Scientist: The target is a reverse transcriptase Ty1/copia-type domain-containing protein from Pentapetalae, possibly just one domain of it.

Its sequence is: MMQHYEMTNLGLLHHFLGMGVVQTDRHIFIHQKKYAMKLLEKFEMKDCKSVAIPLVVNEKLCKEDGSEAANESEYRQIVGSLLYLTTTRPDVMFASSLLARFMHNPTKKHMGTAKRVLRYIQGTLDFGIEFVKGKQLL

The starting design, a 64-residue minibinder, is: QRWRVDYDESQKLAKKVLKENGIPVPEENTVFLPPPIGGDDFYVFIIDYKNKSLEVFEVKEKSQ

Folding the sequences together gives this model.
Amino acid sequence: MMQHYEMTNLGLLHHFLGMGVVQTDRHIFIHQKKYAMKLLEKFEMKDCKSVAIPLVVNEKLCKEDGSEAANESEYRQIVGSLLYLTTTRPDVMFASSLLARFMHNPTKKHMGTAKRVLRYIQGTLDFGIEFVKGKQLL
Amino acid sequence: QRWRVDYDESQKLAKKVLKENGIPVPEENTVFLPPPIGGDDFYVFIIDYKNKSLEVFEVKEKSQ
């Protein structure tokens, strides 16, 4: 069965600010360590305790959860930054997509969950995508 | 942790997807991110090392 793809242009970056590209004869490594560090500093989480996973297992969020309203502008800034980070961080794609569902009228529970993802990122700043050229023998 | 991707297969798929969408395919630098676990979404990077620029496309698999 033939597969077809839809594409959305996310933008043109004219320089690698916040994104690192390391090339060798056999590898290209792409990461966003500088971007992630600036993101953590912006939200005063540079020295936070990390967590081992981005979401609590089987995390269930709903629109009306009984918690107080959170700052919508701050929430959108965090989630928007997380969505950009998914370009090199497939491990946070699900969490970021889930959180993006609550961009209107976020609650403090939604905000706390978004900040948990930031705590996970603080512990994983060196993560990224490695494109490997050729194959190694056994 | 580094998510490892086969460069040649990534280039081949990225070029196919770019061609199918009418986007010029640069000969030098095209990379492709694999989908995350459980998702259909992925990205195509066009990296221009000379000009230090990056263009990113979000790609969604469409069932026929």

How does it sit?

Colleague: Every structure and every judgment about binding here comes from computation, with no experimental measurement behind it. The binder pairs its backbone with separate stretches of the target. Its first strand runs along target G128 to V132, while its fourth strand and tail follow target H4 to H15. Binder L33, Y43, F45 and I47 cover a largely nonpolar surface that includes target I30, T87 and I129, and the binder's helix reaches target F131 at one end and M7 at the other.

Scientist: What happens in a candidate with W3R and K60W?

Colleague: The modelled interaction gets much weaker. Binder W3, in the first strand, lies against target P90, D91, F127 and I129, while binder K60 pairs its backbone with target E6. The altered binder cannot be placed reliably. Losing the broad aromatic ring is a plausible cause, but the two substitutions cannot be separated.

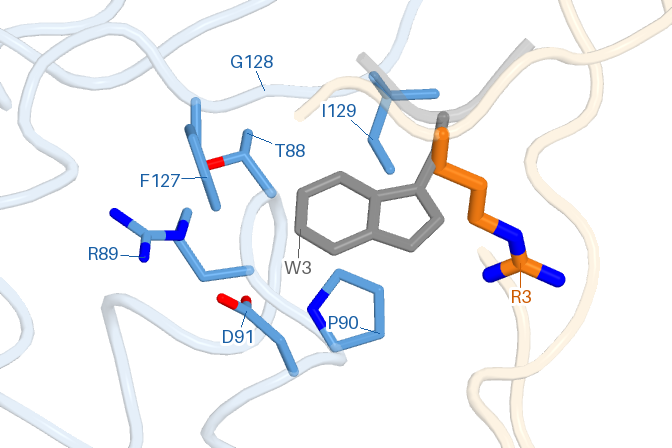
W3R is shown near target P90, D91 and F127, with the old side chain gray, the new one orange and target residues blue. These views use one predicted model apiece and draw its polar contacts as dashes; the discussion ignores those that don't recur across predictions.

Scientist: What about E58D?

Colleague: The modelled interaction gets stronger, and this becomes the working design. Either acid at this fourth-strand position makes a backbone hydrogen bond with target T8 and rests against target L10. Elsewhere, binder F45 gains contact with target M19. The shorter side chain may let the sheet settle better, though the local contacts don't explain the gain.

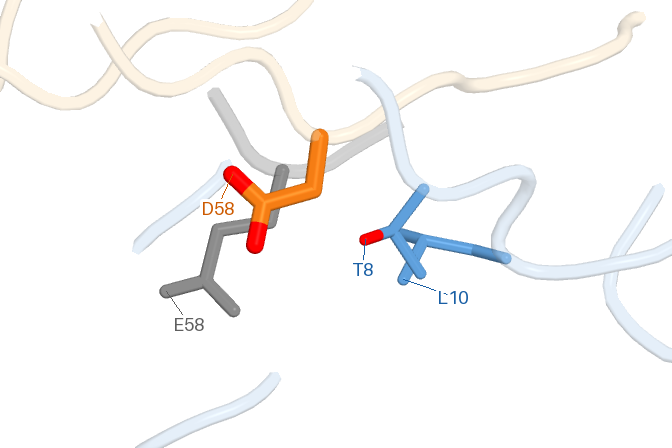
E58D is shown beside target T8 and L10.

Scientist: And V56W?

Colleague: It weakens the modelled interaction, so valine stays. Binder V56, in the fourth strand, touches target L10 and M19. Tryptophan leaves M19, reaches target L13, Y84 and T87, and adds a backbone hydrogen bond with target G11. Wider contact is no guarantee of improvement; perhaps the rigid ring is awkward to accommodate.

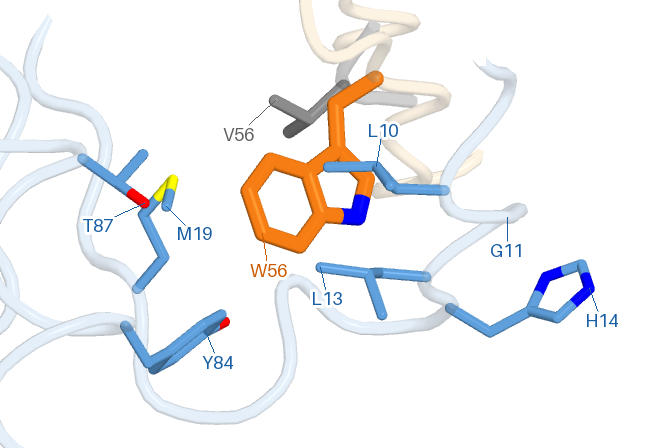
V56W is shown among target L10, L13, M19, Y84 and T87.

Scientist: How do Q1F and S53R fare together?

Colleague: The modelled interaction becomes far weaker. Binder Q1, at the chain's tip, contacts target F127 and bonds to the backbone of target G128, while binder S53 in the fourth strand only grazes target F16. No dependable arrangement emerges for the pair, leaving it unclear which substitution does the harm.

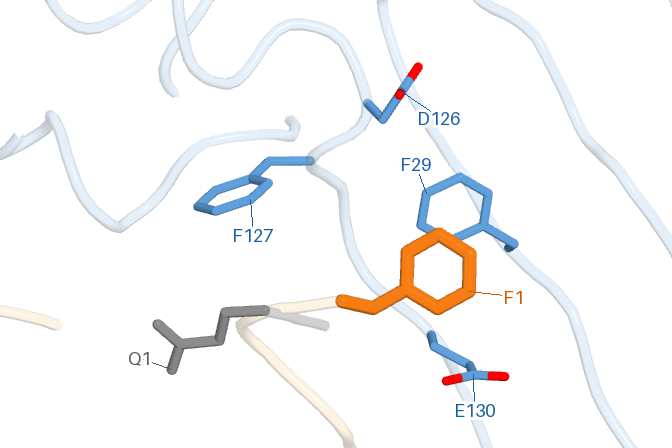
Q1F is shown with target F29, D126, F127 and E130.

Scientist: What do Y43F and E55Q do?

Colleague: They leave the modelled interaction about the same, and neither is kept. In the third strand, binder Y43 meets target L10 and T87, whereas phenylalanine retains only T87. Binder position 55 trades target L12 for N9, and binder I47 picks up target I28. The tyrosine hydroxyl and the glutamate charge seem dispensable, at least together.

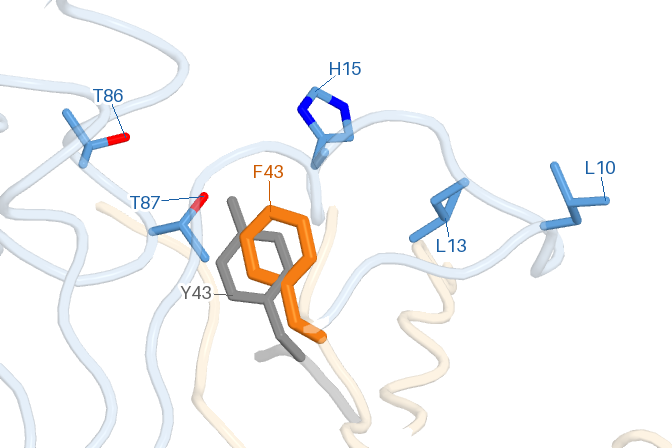
Y43F is shown near target L10, T86 and T87.

Scientist: What follows from R2L?

Colleague: A much weaker modelled interaction. Binder R2, in the first strand, lies against target F29 and forms a salt bridge with target E130. With leucine, the complex has no trustworthy placement. Arginine offers both a long hydrocarbon stem and a positive tip, and this site probably needs more than leucine's nonpolar surface.

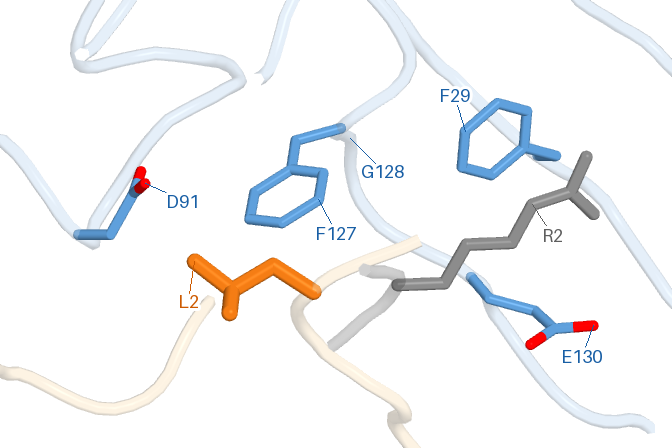
R2L is shown beside target F29 and E130.

Scientist: And Y7L?

Colleague: The modelled interaction weakens sharply. Binder Y7, at the start of the helix, fits against target I28, F131, V132 and K133, with a backbone hydrogen bond to V132. Where the leucine version sits is uncertain. I infer that a flat ring spans this patch better than a smaller, branched side chain.

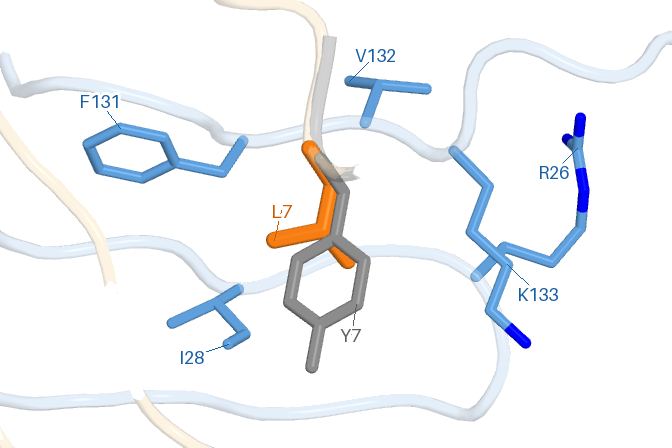
Y7L is shown among target I28, F131, V132 and K133.

Scientist: How does F57I compare?

Colleague: The modelled interaction is essentially unchanged, and the working design keeps phenylalanine. Binder F57, in the fourth strand, contacts target M7 and N9, while isoleucine just brushes target L13. The binder also shifts, bringing its L54 against target V21 and its V56 against target F16, which may offset the loss.

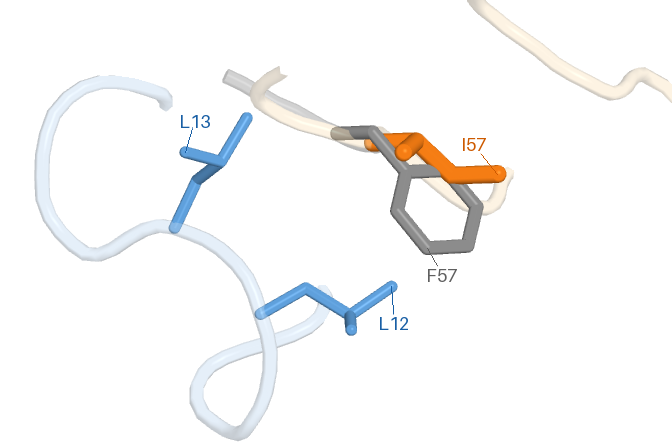
F57I is shown near target L12 and L13, with the old binder laid onto the new pose.

Scientist: What about Y43S with L54W?

Colleague: That candidate's modelled interaction is far weaker. Binder Y43 ordinarily covers target L10 and T87, and binder L54 in the fourth strand meets target M19. The new contacts cannot be assigned with confidence. Serine might leave a gap, or tryptophan might crowd the strand pairing, and either could be responsible.

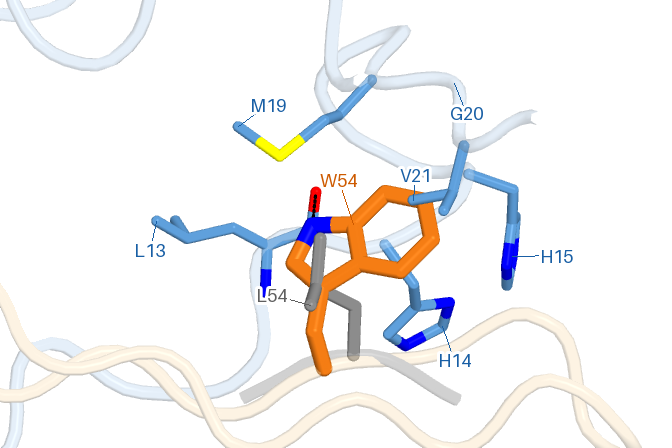
L54W is shown with target L13, H15, M19 and V21.

Scientist: What does N21E do?

Colleague: The modelled interaction holds about level, and the substitution is not carried forward. Binder N21, in the helix, touches target M7, whereas glutamate finds no lasting partner. Binder F45 also loses target M19. Neither contact appears decisive in this setting.

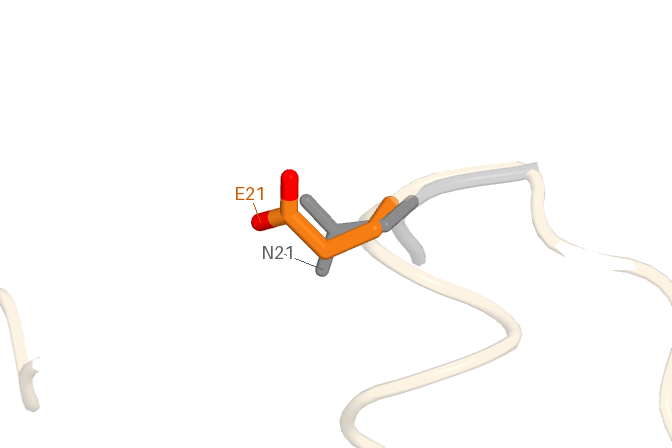
N21E is shown with the old binder laid onto the new pose and no target residue close enough to draw.

Scientist: And R2E together with K62R?

Colleague: They make the modelled interaction much weaker, with no reliable placement. Binder R2 has its salt bridge to target E130, and binder K62 in the tail lies along target H4 and E6. Glutamate at position 2 would face a like charge. That reading fits R2L, but K62R may contribute too.

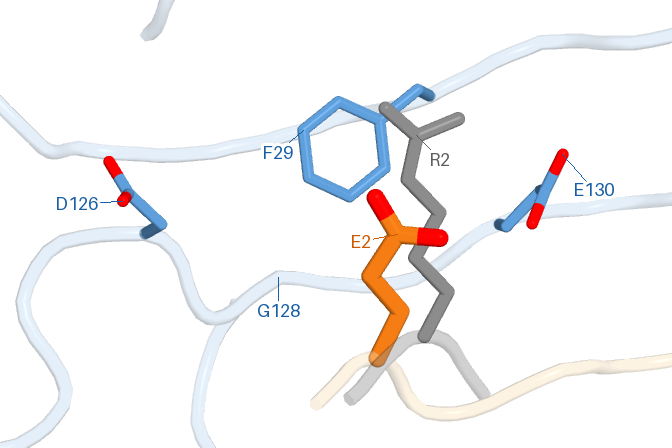
R2E is shown near target F29, G128 and E130.

Scientist: How does Y43T fare?

Colleague: The modelled interaction gets weaker. Tyrosine reaches target L10 and T87, but threonine holds no consistent contact. Gains elsewhere, including binder L13 against target Y5 and binder V44 against target M7, don't make up for it. Alongside the phenylalanine and serine candidates, this suggests that position 43 needs a ring's reach.

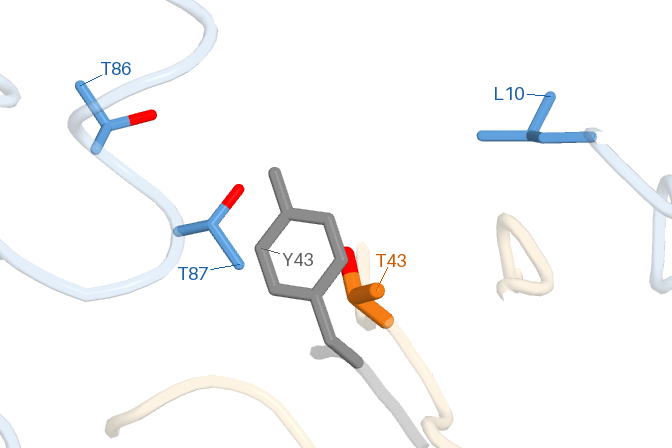
Y43T is shown beside target L10, T86 and T87.

Scientist: What happens with D8T?

Colleague: The modelled interaction gets far weaker. Binder D8, early in the helix, hardly reaches target G134, yet the threonine version cannot be positioned with confidence. The contacts don't explain this. Aspartate often stabilizes the beginning of a helix, so the effect might lie in the binder's own fold.

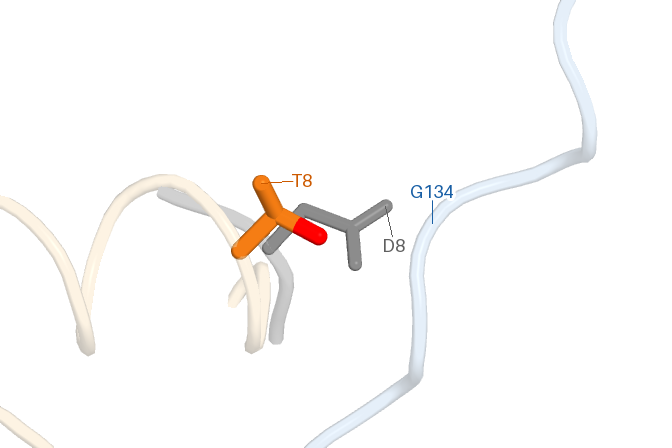
D8T is shown next to target G134.

Scientist: What about Q1F paired with F32I?

Colleague: The modelled interaction is weaker, and both are set aside. Binder F1 still touches target F127 but lacks glutamine's backbone hydrogen bond to target G128. Position 32, in the binder's second strand, only skims target F131 either way, and binder F45 loses target M19. Both candidates containing Q1F fare poorly, though neither isolates it.

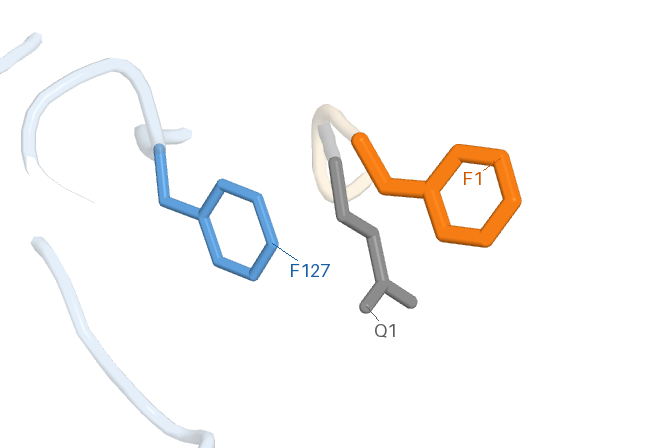
Q1F is shown beside target F127.

Scientist: And R4K?

Colleague: There is no real change in the modelled interaction, so arginine stays. Binder R4, in the first strand, forms a salt bridge with target E130 and touches target V132. Lysine keeps only the V132 contact. This bridge seems expendable, at least while the position remains positive and binder R2 is present.

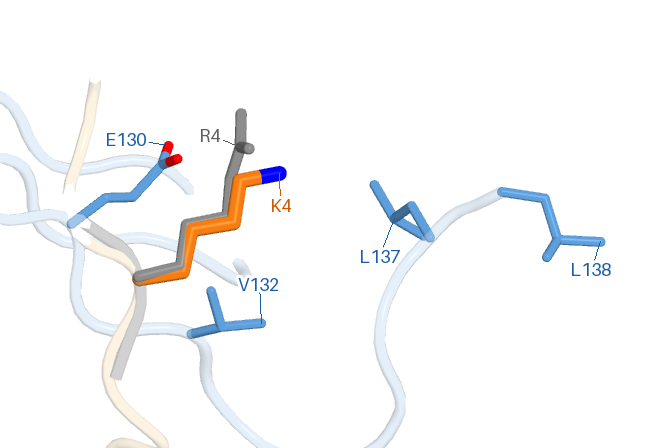
R4K is shown near target E130 and V132.

Scientist: What do L33W and V56L do together?

Colleague: The modelled interaction gets much stronger, and both join E58D in the working design. In the second strand, binder L33 contacts target I129 and F131. Tryptophan keeps I129, exchanges F131 for target P90 and hydrogen-bonds to the backbone of target T87. Its ring offers a broad face and an NH donor, which may suit that spot.

At binder position 56, leucine keeps target L10, trades target M19 for T87 and adds a backbone hydrogen bond with target G11. It may supply reach without the bulk of V56W. Elsewhere, binder W3 gains target R89, and binder K16 and N21 bond to the backbones of target Q3 and Y5, respectively. Neither substitution can take the credit alone.

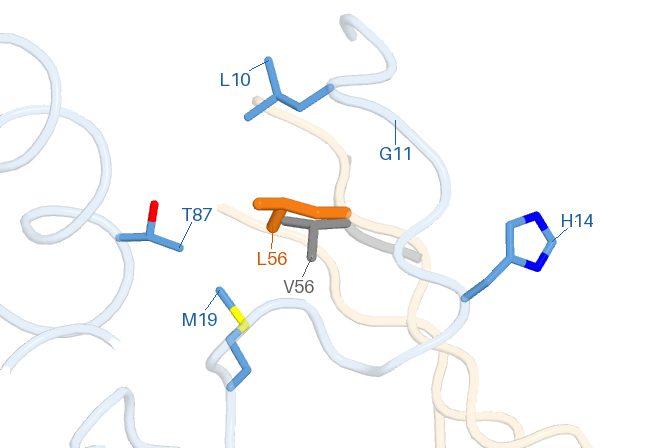
V56L is shown among target L10, G11, M19 and T87.

Scientist: How does K62R fare by itself?

Colleague: The modelled interaction becomes much weaker, so lysine stays. Arginine preserves the tail's contacts with target H4 and E6 and even adds a salt bridge to E6, while binder K16 loses its hydrogen bond to target Q3. These changes scarcely explain so large a drop, but they caution against judging a design by a new salt bridge.

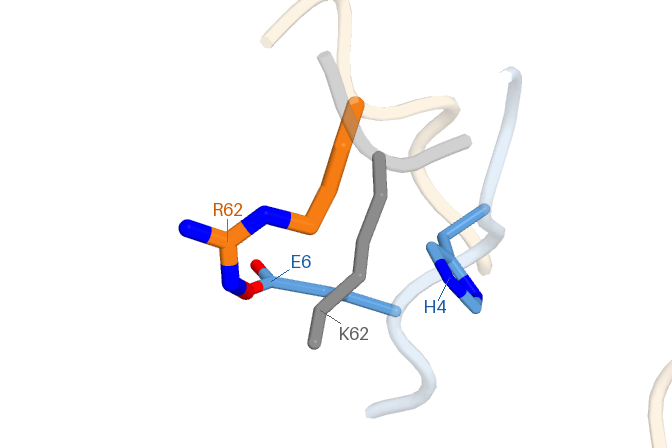
K62R is shown beside target H4 and E6.

Scientist: And Y49K with D58E?

Colleague: Together they weaken the modelled interaction, and neither is kept. Binder Y49, in a loop, rests against target V21 and Q23 and hydrogen-bonds to Q23. Lysine merely touches Q23, although binder N29 now bonds to that residue. Binder position 58 keeps its contacts with target T8 and L10. Losing the ring may matter, as may undoing the earlier gain from E58D.

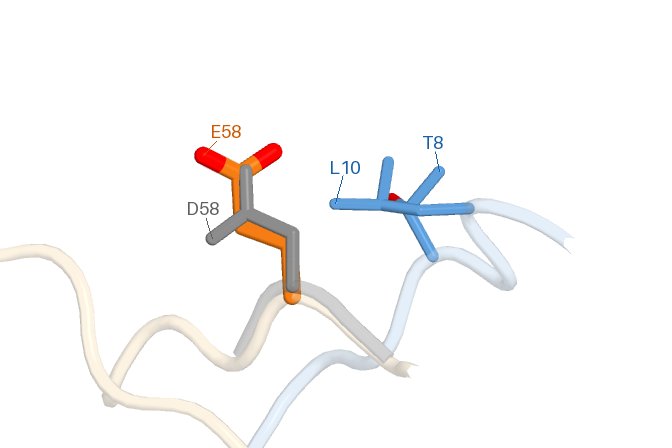
D58E is shown with target T8 and L10.

Scientist: Which design comes out best overall?

Colleague: The one carrying L33W, V56L and E58D, whose modelled interaction is much stronger than the starting design's and whose interface is predicted with confidence.

Its sequence is: QRWRVDYDESQKLAKKVLKENGIPVPEENTVFWPPPIGGDDFYVFIIDYKNKSLELFDVKEKSQ

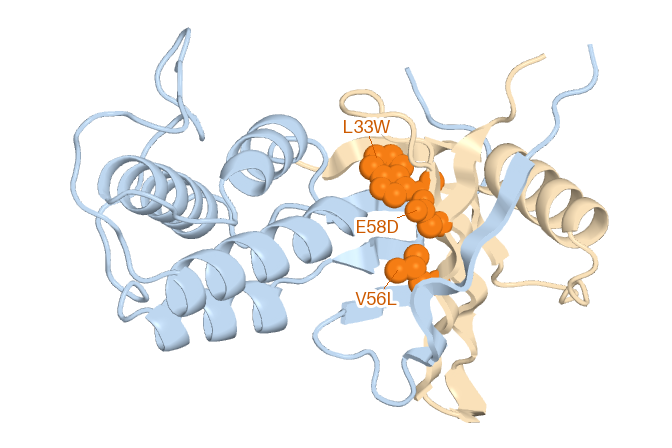
The whole final complex is shown with the target pale blue, the binder pale orange and the side chains that differ from the start as orange spheres.

Scientist: So what does this target want from a binder?

Colleague: The predictions favor backbone pairing along both target stretches, supported by well-fitted side chains. Near the binder's beginning, they favor arginine at position 2 facing target E130, and aromatic rings at position 7 against target F131 and probably at position 3 against target P90. Around target T87, they favor an aromatic residue at binder position 43 and the combination of W33 and L56. Farther along the binder, they prefer the shorter acid at 58 and lysine at 62.

They argue against leucine at binder positions 2 or 7, an acid at 2, small polar residues at 43, tryptophan at 56 and arginine at 62. Binder D8 is worth retaining despite its slight contact, as are Q1, Y49 and L54, though the evidence for those three comes only from paired substitutions. Binder positions 4, 21, 55 and 57 tolerate the substitutions tried, with no predicted gain in binding.